Designing a nanobody against a mycobacterial cold shock protein

The surface in question lies on probable cold shock protein A from Mycobacteriaceae. Its strands display a patch of aromatic side chains, bordered by loops rich in polar and charged residues.

The target sequence: MAQGTVKWFNGEKGFGFIAPDSGDQDLFVHYSEIQGSGFKSLEENQRVQFEVGQGPKGPQATQVSAV

The starting nanobody: EVQLVESGGGLVQPGGSLRLSCAASGRTSIIGSEAWFRQAPGQEREFVAGILILFEVTLYADSVRGRFTNSRDNSKNTLYLQMNSLRAEDTAVYYCAAARSFSLTWLTKPEKMDYWGQGTLVTVSS

Numbering runs sequentially along each chain, without an antibody scheme. All substitutions are in the binder, and each design is built on and compared with the best so far, called the template. Every structure and binding effect here comes from computation, not experiment.

The starting nanobody has no reliable placement on the target, so its contacts are unknown. What do Gly32Gln in CDR1 and Met113Tyr in CDR3 do? The design outperforms the start in silico and becomes the template. Gln32 only grazes target Lys57 and Tyr113 makes no lasting contact, so the contacts do not explain the gain.

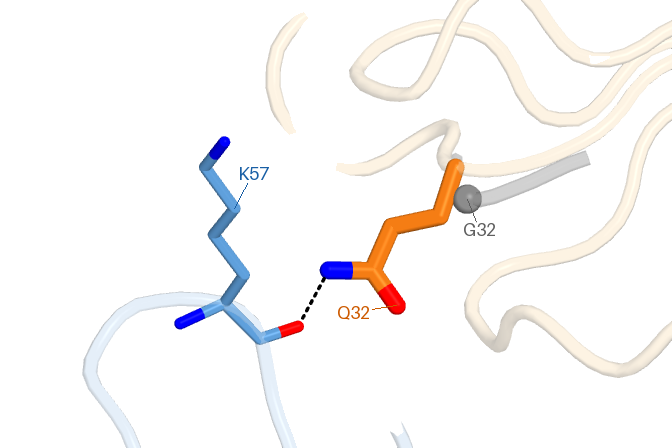
Gly32Gln near target Lys57, with the old residue in gray, the new one in orange and the target in blue. Here and below, any dashes link polar atoms that lie close in one sampled model; some don't hold up in repeat predictions, and the text doesn't count them.

Binder Ser103 rests against target Gln25 and Asp26, and both it and binder Thr105 hydrogen-bond to Asp26. What follows from Ser103Ile with Thr105Ala? Predicted binding diminishes sharply, and no dependable pose remains. Both hydroxyls are gone, which probably deprives the aspartate of its partners.

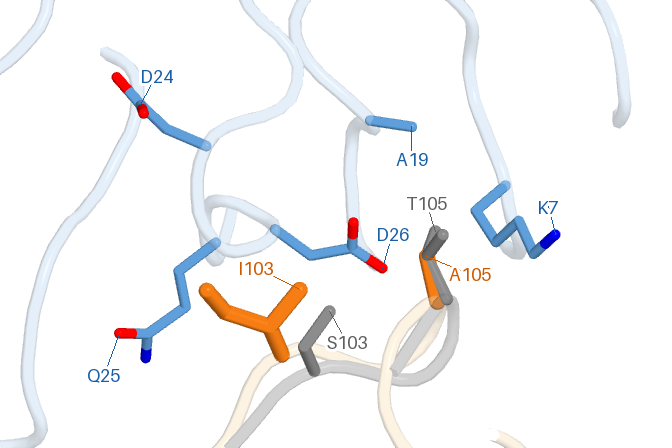
Ser103Ile and Thr105Ala, overlaid on the template's pose, near target Gln25 and Asp26.

In CDR2, Leu54 just brushes target Lys57. How does Leu54Ser fare? It is predicted to boost binding and is carried forward. Ser54 sits against Lys57 and hydrogen-bonds to it through the binder's backbone, suggesting that the loop settles more closely without the branched hydrophobic side chain.

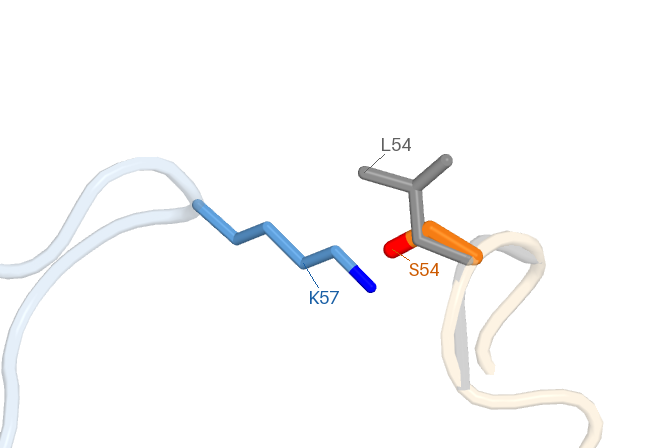
Leu54Ser beside target Lys57.

In CDR3, Ser101 touches target Gln25, Phe102 lies against target Phe17, Phe28, Gly58 and Pro59, and Leu104 meets target Trp8 and Phe17. What comes of Ser101Val, Phe102Trp and Leu104Tyr? The design far outperforms the template in silico and replaces it.

Val101 still touches Gln25. Trp102 keeps both phenylalanines, trades Gly58 and Pro59 for target Asp26 and Leu27, and hydrogen-bonds to the backbone of target Lys57, while binder Gln32 loses a bond to that backbone. Tyr104 adds target Lys7, and binder Val57 now reaches Phe17. Larger rings plausibly cover the aromatic patch better, though no single substitution can take the credit.

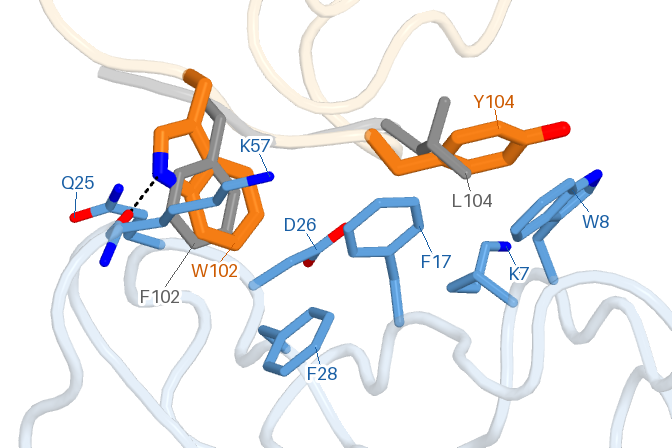
Phe102Trp and Leu104Tyr among target Lys7, Trp8, Phe17, Phe28 and Lys57.

Binder Val57 nestles against target Trp8, Phe15 and Phe17, and Tyr104 against target Lys7, Trp8 and Phe17. What is the effect of Val57Tyr with Tyr104Gln? The design underperforms heavily in silico and cannot be placed with confidence. Crowding at position 57, loss of the ring at 104, or both could be responsible.

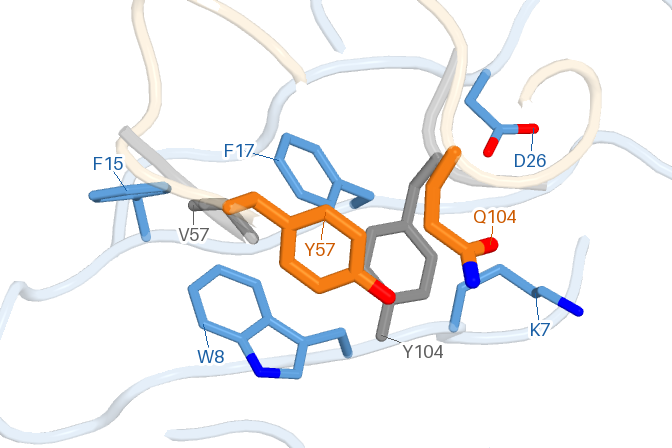
Val57Tyr and Tyr104Gln with target Trp8, Phe15 and Phe17.

Binder Phe55 contacts target Phe15, Phe17, Phe28 and Lys57, while Ser54 holds that lysine and Tyr104 lies on the aromatic patch. How do Ser54Leu, Phe55Trp and Tyr104Leu compare? They are predicted to diminish binding greatly, leaving no clear pose. Two restore earlier leucines, and tryptophan may be too large for position 55, but the effects cannot be separated.

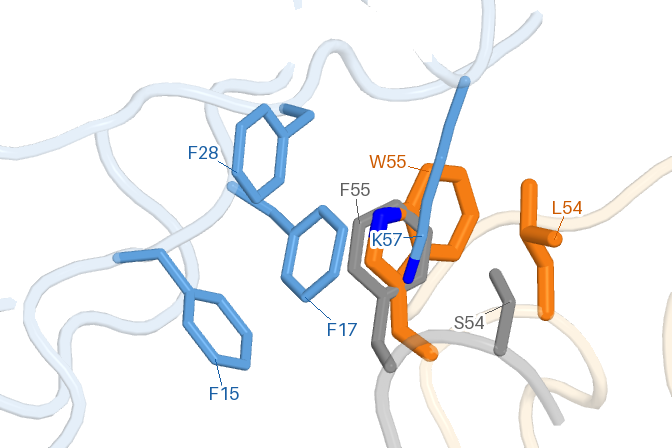
Phe55Trp and Ser54Leu with target Phe15, Phe17, Phe28 and Lys57.

Ser54 both touches and hydrogen-bonds to target Lys57. What does Ser54Gln do alone? The design roughly matches the template in silico, and serine stays. Gln54 hydrogen-bonds to the lysine's backbone, so the position seems to accept neutral polar residues of different lengths.

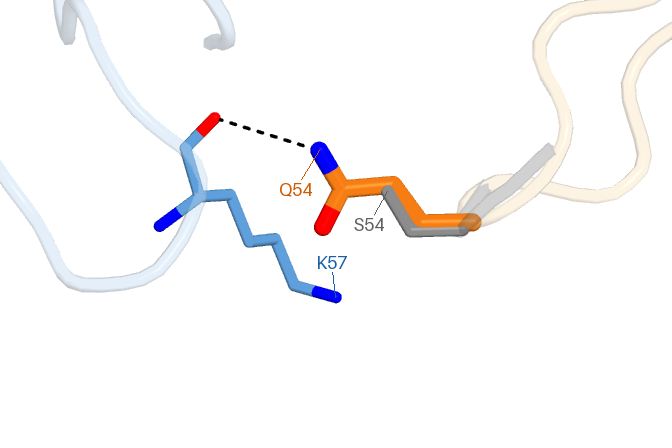
Ser54Gln beside target Lys57.

With Ser54 on target Lys57 and Phe55 among the target's phenylalanines, what results from Ser54Asp and Phe55Ala? Predicted binding falls steeply, and the placement becomes uncertain. Alanine cannot fill the space of a ring, which is a likely cause, although the aspartate may contribute.

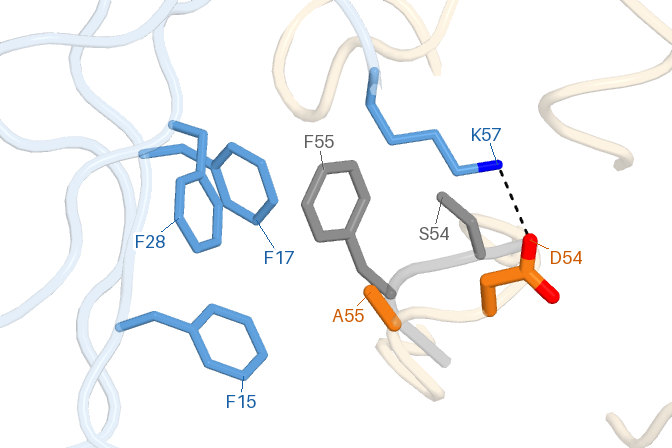
Phe55Ala and Ser54Asp with target Phe15, Phe17, Phe28 and Lys57.

Binder Trp102 and Tyr104 share target Phe17, and Thr105 bonds to target Asp26. What about Trp102Asn, Tyr104Leu and Thr105Asn? This design falls far short of the template in silico and finds no convincing pose. Removing both rings probably costs much of the packing, and asparagine may not reproduce threonine's bonding geometry.

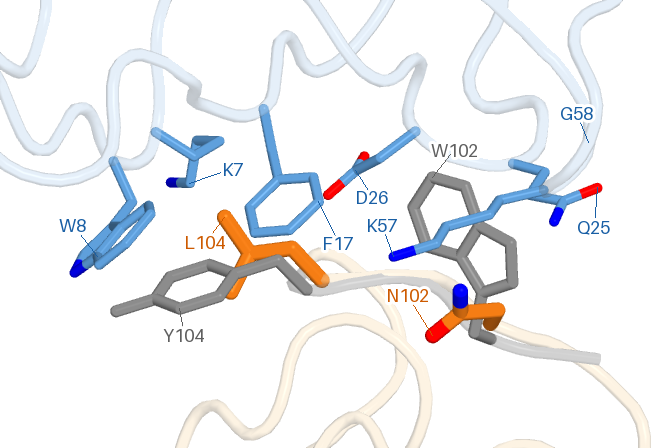
Trp102Asn and Tyr104Leu, overlaid on the template's pose, near target Trp8, Phe17 and Asp26.

Binder Leu52 leans on target Phe17, as does binder Val57, which also meets target Trp8 and Phe15. How do Leu52Val and Val57Tyr perform? They are expected to diminish binding severely, and no reliable complex emerges. Both designs with Tyr57 lose their pose, hinting at limited room, but the shorter Val52 could also matter.

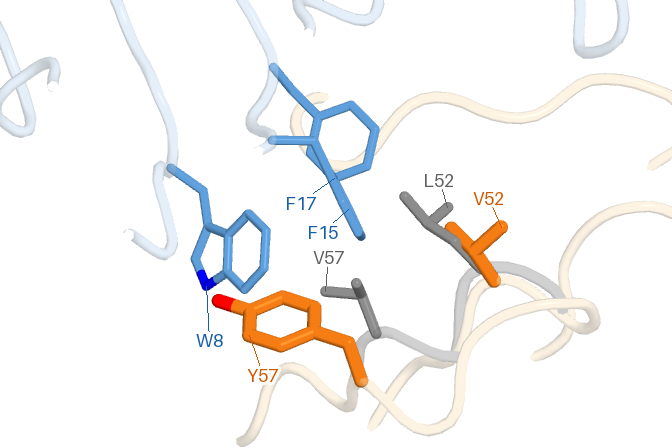
Val57Tyr and Leu52Val, overlaid on the template's pose, near target Trp8, Phe15 and Phe17.

Binder Ser103 and Thr105 bond to target Asp26, and Trp106 lies against target Gln25. What happens with Ser103Arg, Thr105Ala and Trp106Tyr? The design underperforms by a wide margin in silico.

Arg103 forms a salt bridge with Asp26 and bonds to the backbone of target Gly23 and Asp24, but Ala105 scarcely reaches Asp26 and Tyr106 has no stable contact. The pose shifts, and despite some new contacts elsewhere, Phe55 leaves target Phe15 and Phe17 and Ser54 loses its bond to target Lys57. The salt bridge apparently cannot repay these losses.

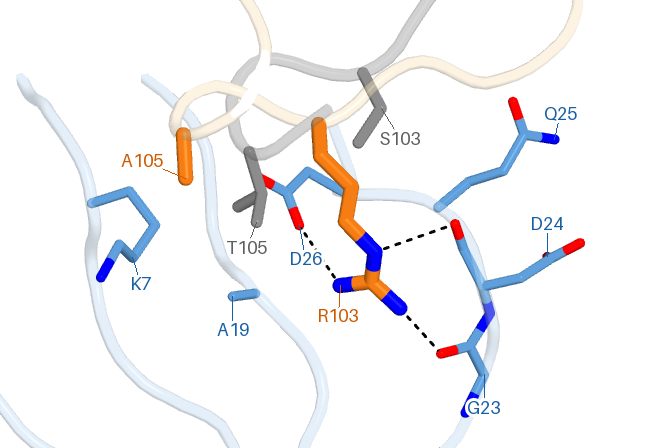
Ser103Arg and Thr105Ala with target Gly23, Asp24, Gln25 and Asp26.

Ser54 bonds to target Lys57, Trp102 spans target Phe17, Asp26, Leu27 and Phe28, and Tyr104 also touches Phe17. Where do Ser54Glu, Trp102Tyr and Tyr104Leu lead? Modelled binding is much diminished. Glu54 touches Lys57 without the hydrogen bond, Tyr102 lies against target Phe17 and Pro59, and binder Leu104 and Val57 both lose Phe17. Thinner coverage of the aromatic patch is a plausible reason.

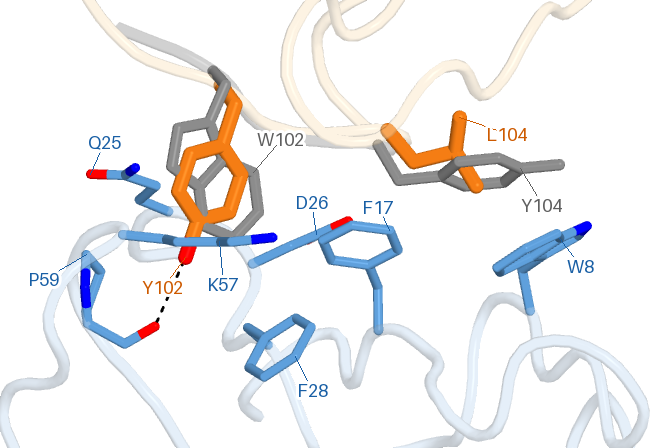
Trp102Tyr and Tyr104Leu with target Trp8, Phe17, Phe28 and Pro59.

Binder Val57 and Tyr104 both contact target Trp8 and Phe17. What do Val57Leu and Tyr104Ile bring? The pair underperforms greatly in silico. Ile104 misses Trp8, neither Leu57 nor Phe55 reaches target Phe15, and Ser103 loses its contact with target Gln25 and its bond to the Asp26 backbone. Shape appears to matter here as well as hydrophobicity.

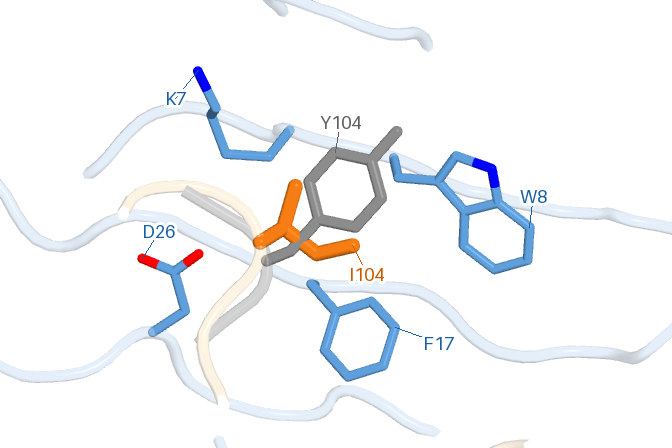
Tyr104Ile with target Lys7, Trp8, Phe17 and Asp26.

Trp102 covers target Phe17, Asp26, Leu27 and Phe28 and bonds to the backbone of target Lys57. How does Trp102Tyr do by itself? It is predicted to diminish binding, though less than when combined with Ser54Glu and Tyr104Leu. Of those contacts Tyr102 keeps only Phe17, turning instead to target Pro59, and binder Val57 slips off Phe17. The broader indole and its NH donor seem to fit this site better than a phenol.

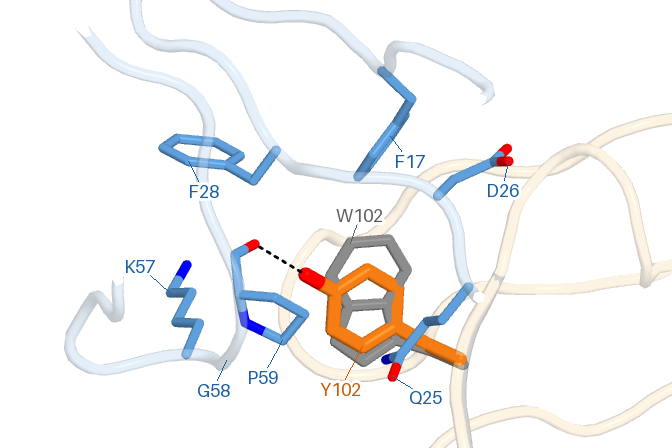
Trp102Tyr with target Phe17, Phe28, Lys57 and Pro59.

Binder Leu52 and Phe55 both rest on target Phe17, and Phe55 also reaches target Phe15, Phe28 and Lys57. What do Leu52Val and Phe55Trp do together? The design underperforms badly in silico, with no trustworthy placement. A shorter side chain at 52 may leave a gap and a larger ring at 55 may crowd the patch, but neither substitution is tested alone.

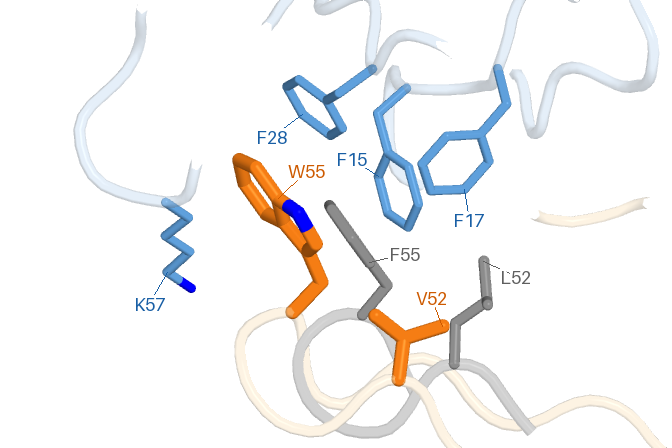
Phe55Trp and Leu52Val with target Phe15, Phe17, Phe28 and Lys57.

Tyr104 touches target Lys7, Trp8 and Phe17 and bonds through its backbone to target Asp26, while Trp106 meets target Gln25. What is the result of Tyr104Pro and Trp106Tyr? Computed binding drops far below the template's. Pro104 touches Phe17 and Asp26 but loses Lys7, Trp8 and the backbone bond, Tyr106 merely skims target Gly23, and Ser103 loosens its hold on the same loop. Proline has neither an aromatic ring nor a backbone NH, which probably explains part of the loss.

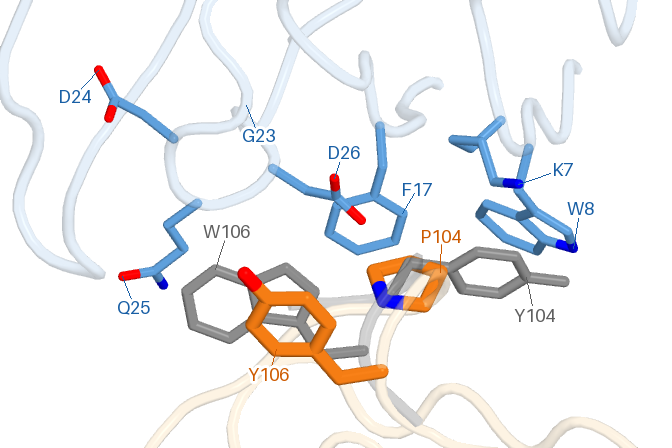
Tyr104Pro and Trp106Tyr with target Trp8, Phe17, Gly23, Gln25 and Asp26.

The best design overall carries Gly32Gln, Leu54Ser, Ser101Val, Phe102Trp, Leu104Tyr and Met113Tyr. It far outperforms the start in silico, and its interface is predicted with confidence.

Its sequence: EVQLVESGGGLVQPGGSLRLSCAASGRTSIIQSEAWFRQAPGQEREFVAGILISFEVTLYADSVRGRFTNSRDNSKNTLYLQMNSLRAEDTAVYYCAAARVWSYTWLTKPEKYDYWGQGTLVTVSS

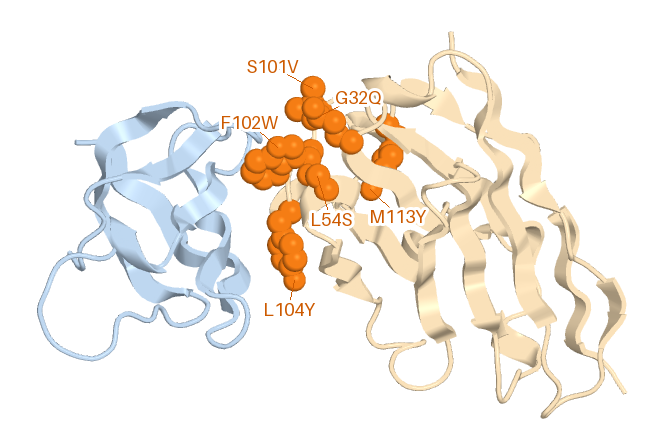
The final complex, with the target in pale blue, the binder in pale orange and the side chains that differ from the start as orange spheres.

What, then, does this target want from a binder? The predictions favor close hydrophobic cover over target Trp8, Phe15, Phe17 and Phe28. CDR3 supplies it with tryptophan at 102 and tyrosine at 104, and CDR2 with leucine at 52, phenylalanine at 55 and a compact valine at 57. Around that patch they favor small hydroxyl side chains at binder positions 103 and 105, which join the backbone of 104 and 105 in bonding to target Asp26. Binder Val101 and Trp106 lie against target Gln25, and a neutral polar residue, serine or glutamine, suits binder position 54 beside target Lys57.

The predictions argue against shrinking the ring at 102, replacing the ring at 104, removing the hydroxyls that face Asp26, putting an acid at 54, or resizing the side chains at binder positions 52, 55 and 57. Of these warnings, only the one at 102 rests on a substitution tested alone, so the others apply most firmly to the combinations in which they arise.